# An antibody Fv against a Deinococcus PadR family regulator

The binder covered a mostly helical surface on a PadR family transcriptional regulator from an unclassified Deinococcus. A helix near the N-terminus and another near the C-terminus together presented a hydrophobic patch bordered by charged side chains, with the C-terminal tail running off one side. Every structure and binding effect described here came from computed models of the complex, and nothing was measured.

Target sequence: MRPTNNILKVLAILSRTPDANHYPLQLSKEAKVNIGTVYALLDRLEQGKYVSSALEDIDPKQAGRPQRRYYHISKEGRAYLNEHVGELRQMFSEVAYA

Starting Fv: VH: EVKLQESGPGLVAPSQSLSITCTVSGFSLTSYAVNWVRQPPGKGLEWLGMIGSSGGTRYNSALKSRLSISKDNSKSQVFLKMNSLQTDDTARYYCAREIYLFGEDDREYWGQGTSVTVSS VL: DIELTQSPASLAVSLGQRATISCRASKSIIFHGFDVMFWYQQKPGQPPKLLIYLADFHASGVPDRFWGSGSGTDFTLNIHPVEEEDAATYYCQHFHNKRFTFGAGTKLEIK

Folding the sequences together gives this model.
Amino acid sequence: MRPTNNILKVLAILSRTPDANHYPLQLSKEAKVNIGTVYALLDRLEQGKYVSSALEDIDPKQAGRPQRRYYHISKEGRAYLNEHVGELRQMFSEVAYA
Amino acid sequence: EVKLQESGPGLVAPSQSLSITCTVSGFSLTSYAVNWVRQPPGKGLEWLGMIGSSGGTRYNSALKSRLSISKDNSKSQVFLKMNSLQTDDTARYYCAREIYLFGEDDREYWGQGTSVTVSS
Amino acid sequence: DIELTQSPASLAVSLGQRATISCRASKSIIFHGFDVMFWYQQKPGQPPKLLIYLADFHASGVPDRFWGSGSGTDFTLNIHPVEEEDAATYYCQHFHNKRFTFGAGTKLEIK
């Protein structure tokens, strides 16, 4: 998958809190990327196994709203992010990666 | 808590050398690069150079012949030396720790700067 | 080396309105899909503060009313709504060929 700023922004947000459930509308606000683009990015990332998704474990009747789909970064997604960001960090800092 | 503090001579005569020390705490110089930036009074920012975690240096190409950056990791100190000072080298001199891109705390840390006046 | 052109040199914006500050690079610098462009705020008597990194990412603690946009050679910093505390000078910075370069700065005043 070719890296773009939007792909890496979404992955970086997911990676900061990897145990939290991330929702498309929240990702859209944090990344400052329109919601339609976020849905398209998440679909591509999930197809490439860089993220995983599930539905909320709630009863819609008790919660008074529909179940929402949430996303987590996968091991493959973290590796992808670290690969591209690590080279950028080294370019800035002359930091040797051990 | 990350901190940087510059210490310099204040007043320097023309043609002399400038030496400024940046003392850091809250991070290791083996893990982060440090940048040097100056700002003449009432003017903009000018990047001077940097020293990387492994000790490599990079310099502003216009100033390279007069600049030297070094460090002592064990003392948590970074040193800026500039030769052949002239009056237009009068500025506030800053050191700054680089951002760690996409980290939990992705910000730069700056010292307060130290004022250097080059005057007879 | 790459030159940065900031415009305008100064602007005055009413409280609550939008401020737009431009930075143009003499050539495009992209590394692994990132525009290597930064935005700083500096208030009188203070060191610079990084606001935006890699063209459109917020540094820690930066309010949502600041955002960066643009790509290639043309970049903007936007502030909306403008607040009293935003009176400052704003600098763009790029990284090219292992060197950083600052733009000349844009002074923002609240009218």

Numbering runs sequentially along each chain and follows no antibody scheme. Binder residues are marked heavy or light, and all others belong to the target.

At the start, heavy CDR-H3 lay against A12, V85, L88, R89, F92 and S93. Light-chain phenylalanines covered L8, E87, L88, M91 and F92, and light D56 formed a salt bridge with K9. Each mutant was built on the best design so far and compared with it.

## The C-terminal helix and tail

Heavy E98→N, in CDR-H3, gave a predicted gain. The glutamate had hydrogen-bonded to S93, whereas the shorter, neutral asparagine bonded to the F92 backbone. CDR-H2 also engaged the tail, with heavy S53, S54 and G56 bonding to the backbone of S93, E94 and V95, though a few contacts elsewhere lapsed. An amide can donate a hydrogen bond to a backbone carbonyl, which a charged carboxylate cannot, and that may have let the tail settle. The mutation was kept.

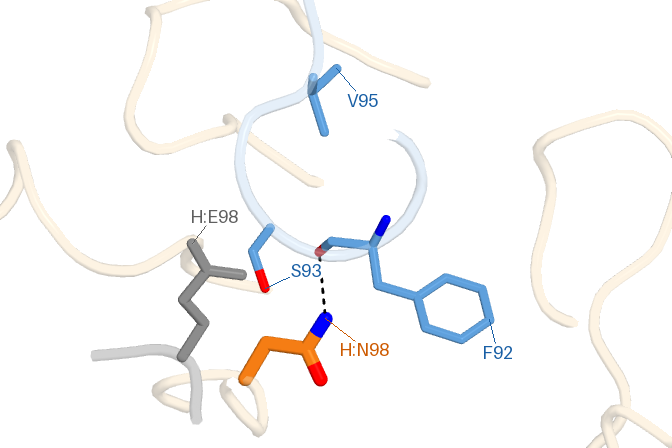
Heavy E98→N beside F92, S93 and V95, with the old side chain gray, the new one orange and target residues blue. The close-ups each come from a single predicted structure, whose polar contacts are dashed; the discussion ignores those that don't recur across predictions.

Heavy S54→L + light F95→D produced a predicted loss. The serine had bonded to the E94 backbone, and the CDR-L3 phenylalanine had rested on M91 and F92. The mutant could not be placed reliably on the target. A carboxylate against two hydrophobic side chains was a plausible cause, but the leucine could have contributed.

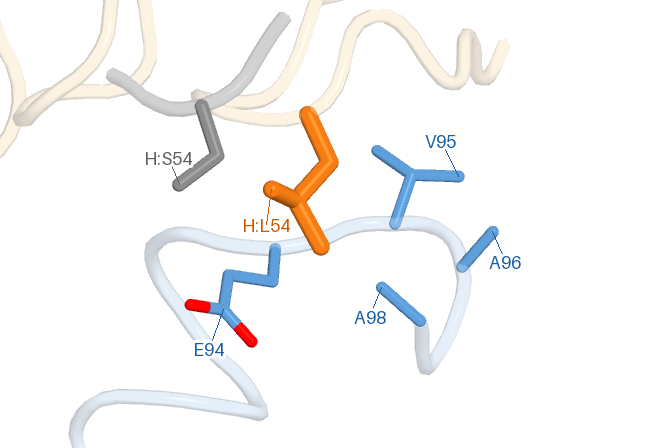
Heavy S54→L with target E94, V95, A96 and A98.

## The N-terminal edge and the CDR2 loops

Light G33→F left predicted binding essentially unchanged. The CDR-L1 glycine had only grazed N5, while the ring reached R2, P3 and H84, and light H32 regained a hydrogen bond to E87. This edge evidently had room for bulk, but covering it earned nothing, and the glycine stayed.

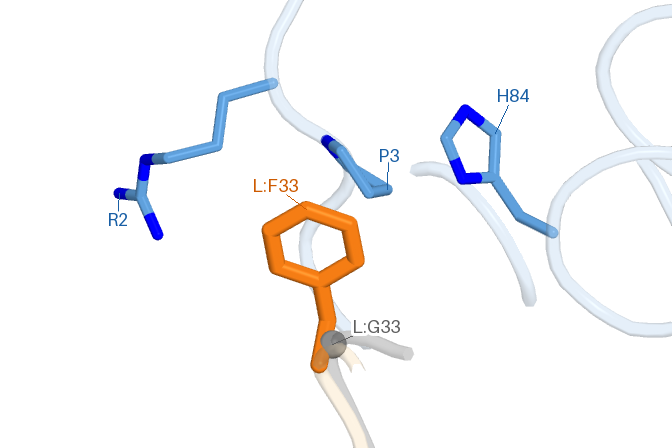
Light G33→F with target R2, P3 and H84.

With heavy G56→E + light L54→Q came a large predicted loss. The glycine had paired with the V95 backbone, and the leucine had made a backbone hydrogen bond to N5. No dependable binding arrangement emerged. The glutamate may have disturbed the tail pairing, or the glutamine may have been too polar for its surroundings.

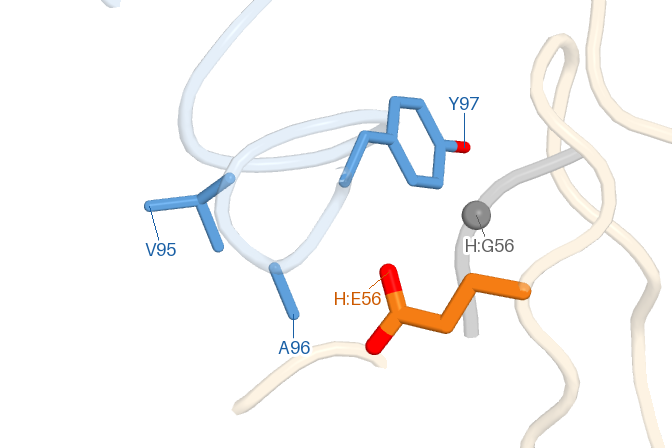
Heavy G56→E with target V95, A96 and Y97.

Light L54→K, on its own, also caused a large predicted loss and left the docking uncertain. Lysine could in principle have kept the backbone bond to N5, so the side chain was the likelier problem. The leucine sat near L88 and F92, and the results with glutamine and lysine both suggested that this spot needed a nonpolar group.

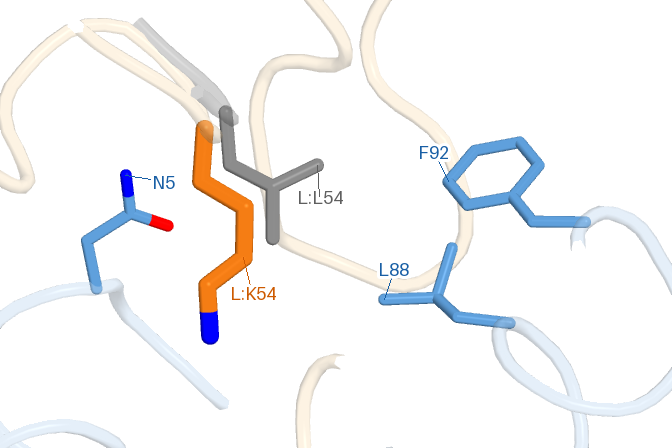
Light L54→K laid onto the earlier design's pose, with target N5, L88 and F92.

## Around M91, S93 and the tail

Heavy I99→L + light K98→N brought a predicted gain, and both were carried forward. Heavy I99 had made a backbone hydrogen bond to S93 and light K98 had leaned on M91, but their replacements scarcely reached those residues. Heavy M50 also lost touch with V95. The contacts did not explain the improvement, though removing a charge from beside a methionine may have helped.

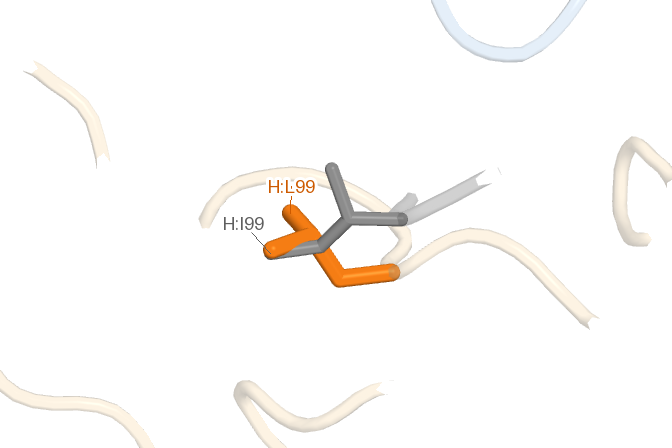
Heavy I99→L, with no target residue close enough to be drawn.

A predicted loss followed heavy G56→S + heavy Y100→W. The serine touched V95 but lacked the glycine's backbone pairing, and the tryptophan kept the tyrosine's contact with R89 while giving up S93. Heavy S53 and S54 rearranged their bonds to E94, and heavy M50 left F92. Glycine's conformational freedom may have mattered for the pairing, but the two mutations could not be separated.

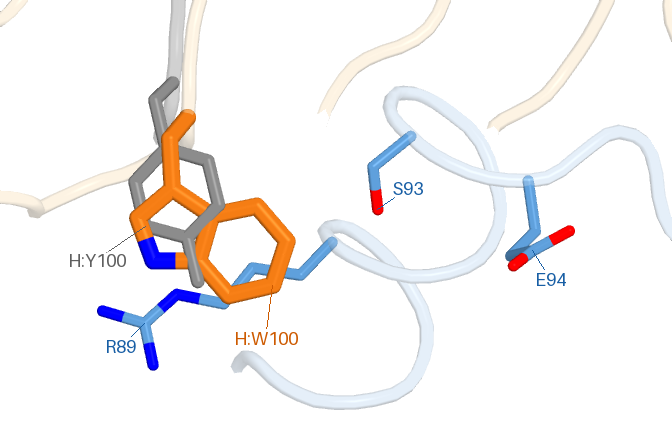
Heavy Y100→W with target R89, S93 and E94.

## Where the two helices meet

Heavy F102→L + light H32→K yielded a predicted gain and became the best design so far. At the tip of CDR-H3, the leucine kept the phenylalanine's contacts with A12 and V85 and its backbone bond to R89, losing only L81. The lysine lay against E87, as the histidine had. Heavy M50 returned to V95, and heavy R58 lost a bond to the M91 backbone. A smaller side chain may have fitted better between the helices, or a positive charge may have suited E87, although no salt bridge appeared.

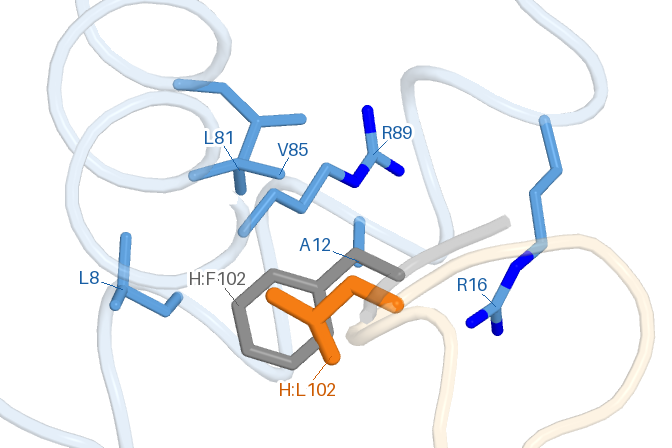
Heavy F102→L with target L8, A12, R16, L81, V85 and R89.

The triple mutant heavy L102→W + light F38→I + light F57→E showed a predicted loss. The tryptophan spread onto N5, L8 and K9 while leaving A12, and the isoleucine still touched F92. The glutamate added a hydrogen bond to N5 and a salt bridge with K9. However, light D56 lost its own bridge to K9, and heavy D106 lost one to R16, so the new charge pair came at the cost of existing ones.

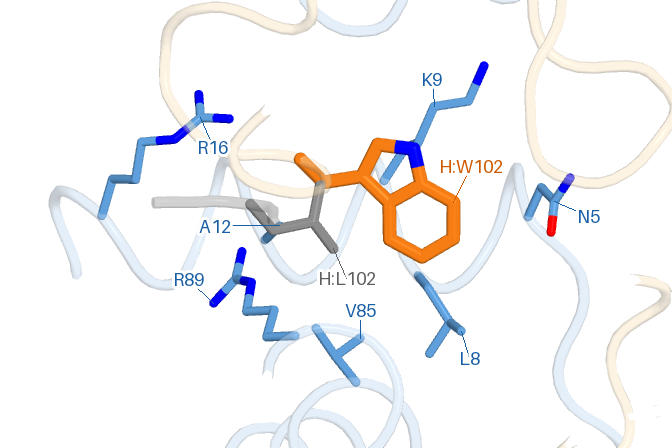
Heavy L102→W in the triple mutant, with target N5, L8, K9, A12, R16, V85 and R89.

Heavy L102→W alone resulted in a large predicted loss. The indole kept the leucine's contacts and added L81, but light D56 lost hydrogen bonds to N5 and K9, and light F57 came off N5. The bulky ring probably displaced the light chain from the N-terminal helix. The two light-chain mutations in the preceding mutant had apparently softened the damage.

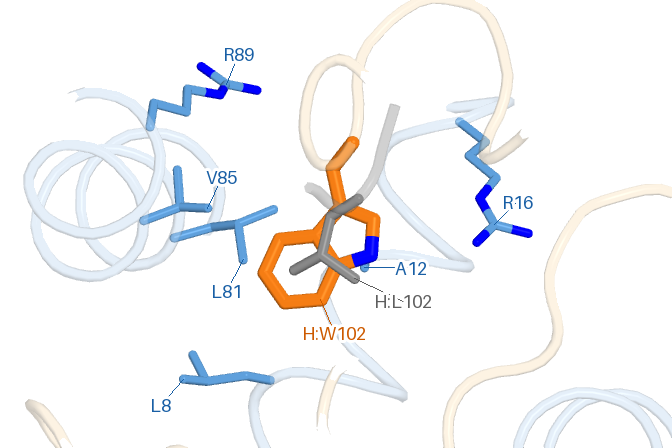
Heavy L102→W as a single mutation, with target L8, A12, R16, L81, V85 and R89.

## Along S93 and E94

Heavy S53→N + heavy L99→F made no real difference to predicted binding and was not kept. The asparagine retained the serine's main-chain pairing with S93 but merely rested against E94, and heavy S54 lost its bonds to the E94 backbone. The phenylalanine hardly reached S93, where the leucine had by then formed a backbone bond. Heavy R58 regained its bond to M91.

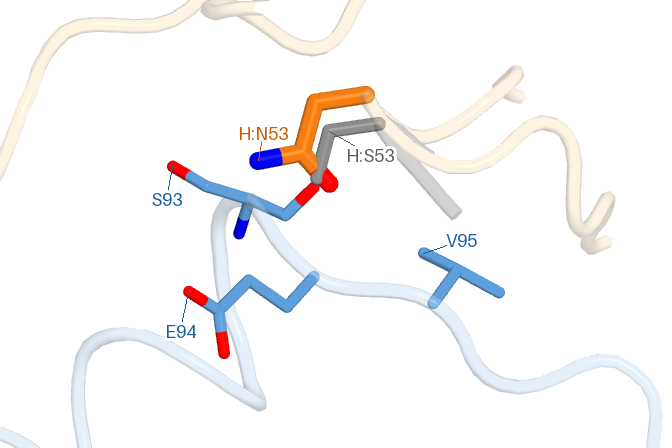
Heavy S53→N with target S93, E94 and V95.

Heavy S53→I was likewise neutral in the prediction, so the serine remained. Isoleucine preserved the main-chain pairing with S93 and lay against S93 and E94, while heavy S54 traded its bonds to E94 for one to Y97. All three residues tried at heavy position 53 held the S93 backbone, which suggested that the main chain mattered more there than the side chain.

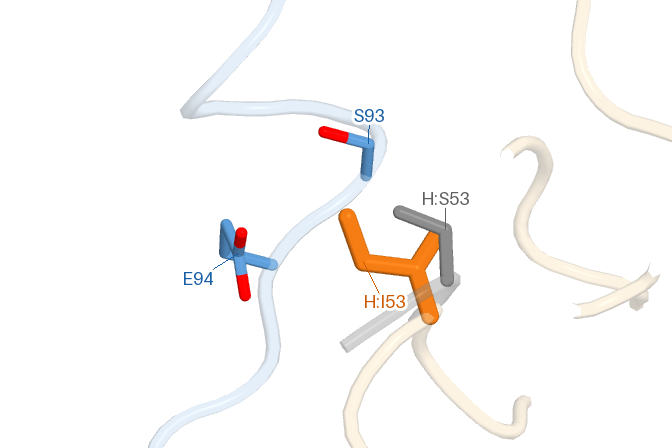
Heavy S53→I with target S93 and E94.

## CDR-H3 against L88, R89 and F92

Heavy G55→I + heavy N98→L + heavy Y100→R led to a large predicted loss, with no convincing model of the complex. The glycine had skimmed the tail, the asparagine had bonded to the F92 backbone, and the tyrosine had covered R89 and S93. Leucine could not supply that side-chain hydrogen bond, and arginine would have brought a like charge up to R89. Either could have been responsible, as could crowding by the isoleucine.

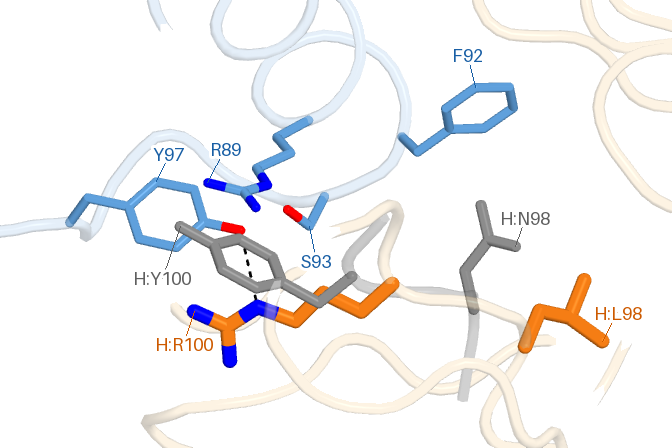
Heavy Y100→R and heavy N98→L with target R89, F92, S93 and Y97.

For heavy L101→Y, the outcome was a large predicted loss. The tyrosine retained the leucine's contacts with L88 and F92 and its backbone bond to R89, and it added packing against V85 and R89. Heavy S53 and S54 lost their bonds to the E94 backbone, but such losses had been tolerated before. More likely, the ring and its hydroxyl were too large or too polar for this hydrophobic site.

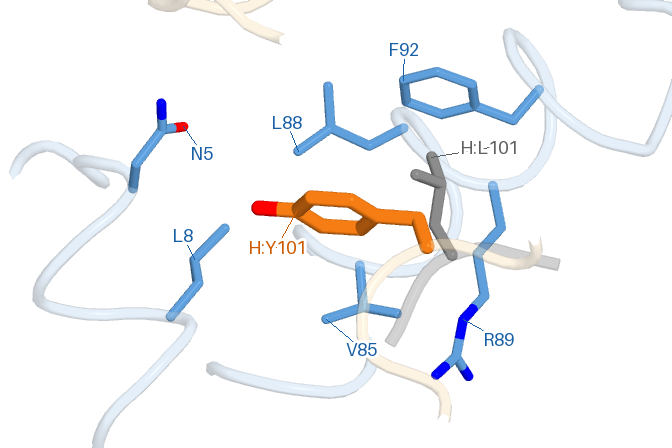
Heavy L101→Y with target N5, L8, V85, L88, R89 and F92.

Heavy L101→Q + heavy G103→R + light F95→I carried a large predicted loss too, and the modelled complex was unreliable. The glutamine replaced a leucine that had lain on L88 and F92. The arginine replaced a glycine whose backbone had bonded to R16, risking repulsion, and the isoleucine removed a ring from M91 and F92. No single mutation could be blamed.

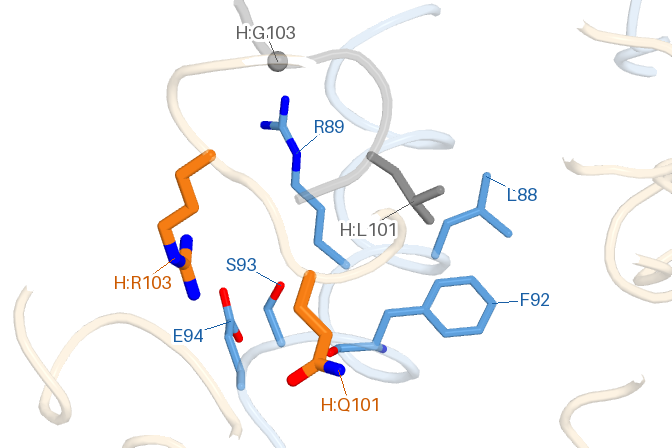
Heavy L101→Q and heavy G103→R laid onto the earlier design's pose, with target L88, R89, F92, S93 and E94.

Reverting heavy L99→I had no appreciable predicted effect, and the leucine stayed. Both residues made the same backbone bond to S93. This hinted that light K98→N had supplied the gain when the two positions changed together, although the surrounding sequence had since changed.

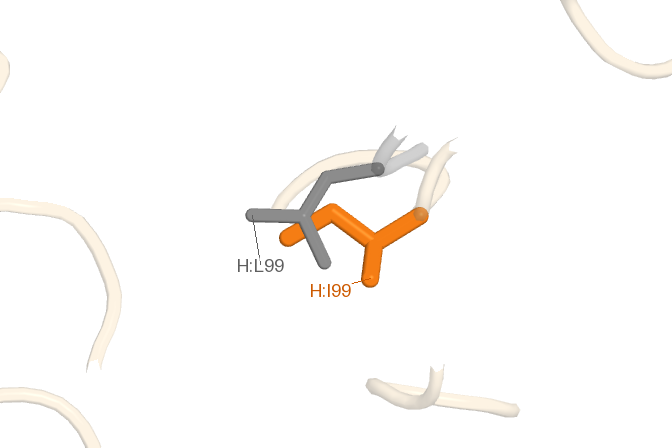
Heavy L99→I, with no target residue near enough to be shown.

## The central patch and its rims

Heavy R58→A + heavy L101→V + light G33→H delivered a predicted gain, and all three were kept. The alanine gave up most of the arginine's contact with V95. The valine preserved the leucine's contacts with L88, F92 and R89, and the histidine reached R2 and P3, where the glycine had held nothing consistently. Heavy Y100 gained a hydrogen bond to R89 and light N98 one to the A96 backbone, while the CDR-H2 bonds to the E94 backbone lapsed. Trimming two side chains may have allowed a closer fit, but none of the three was tested alone.

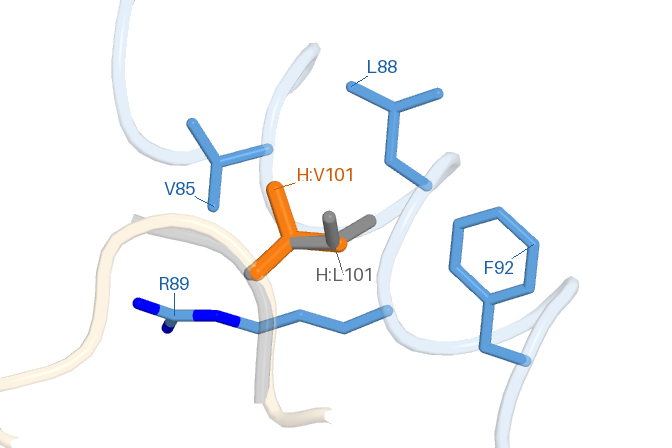
Heavy L101→V with target V85, L88, R89 and F92.

On this background, heavy S53→I again left the prediction about level and was not adopted. It exchanged the serine's side-chain hydrogen bonds for packing on S93 and E94, while the main-chain pairing with S93 persisted. New contacts from light V62 to K32 and light F100 to F92 brought no net benefit.

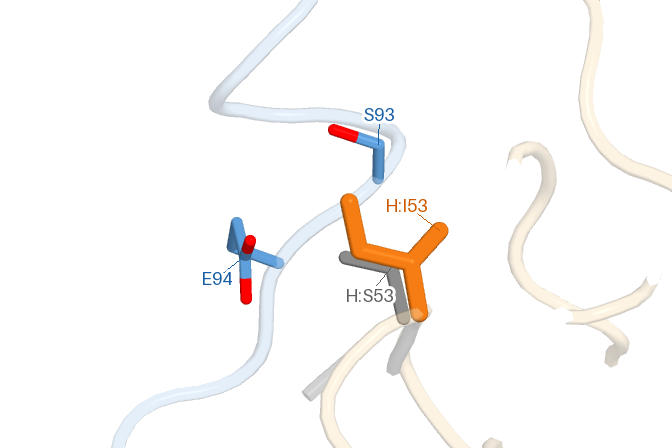
Heavy S53→I on the updated background, with target S93 and E94.

## What this surface wants

The best design overall carried heavy R58→A + E98→N + I99→L + L101→V + F102→L and light H32→K + G33→H + K98→N. It showed a large predicted gain over the start, with a moderately confident modelled interface.

Final Fv: VH: EVKLQESGPGLVAPSQSLSITCTVSGFSLTSYAVNWVRQPPGKGLEWLGMIGSSGGTAYNSALKSRLSISKDNSKSQVFLKMNSLQTDDTARYYCARNLYVLGEDDREYWGQGTSVTVSS VL: DIELTQSPASLAVSLGQRATISCRASKSIIFKHFDVMFWYQQKPGQPPKLLIYLADFHASGVPDRFWGSGSGTDFTLNIHPVEEEDAATYYCQHFHNNRFTFGAGTKLEIK

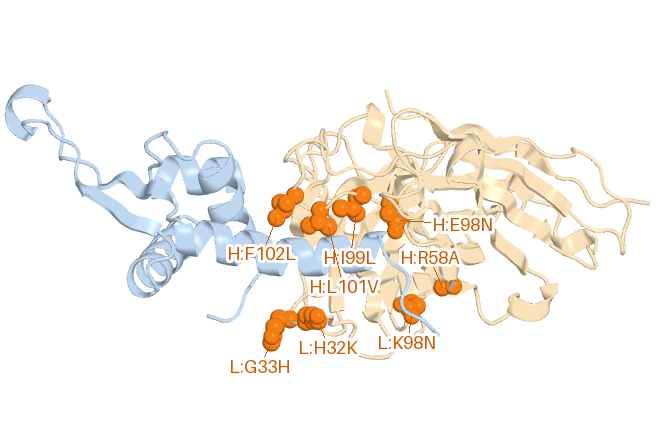
The whole final complex, with the target pale blue, the binder pale orange and side chains that differ from the start as orange spheres.

The predictions favored modest aliphatic side chains on the hydrophobic patch formed by L8, A12, V85, L88 and F92: valine or leucine at heavy 101, and leucine at heavy 102 and light 54. Light-chain phenylalanines at 31, 34, 38 and 95 completed the cover and extended it to M91, though none was tested alone.

Around that patch, the models favored a neutral hydrogen-bond donor at heavy 98 for the F92 backbone, and main-chain pairing from heavy 53 to S93. The better designs also kept heavy Y100 on R89, light D56 paired with K9, and glycine at heavy 56. Heavy 53, heavy 99 and light 33 tolerated varied side chains.

The predictions argued against tyrosine at heavy 101, tryptophan at heavy 102 and polar or charged residues at light 54. Less certainly, they disfavored a carboxylate beside M91 and F92 and new arginines facing R16 or R89. On this surface, a close fit with compact side chains was predicted to count for more than the extra contacts made by larger ones.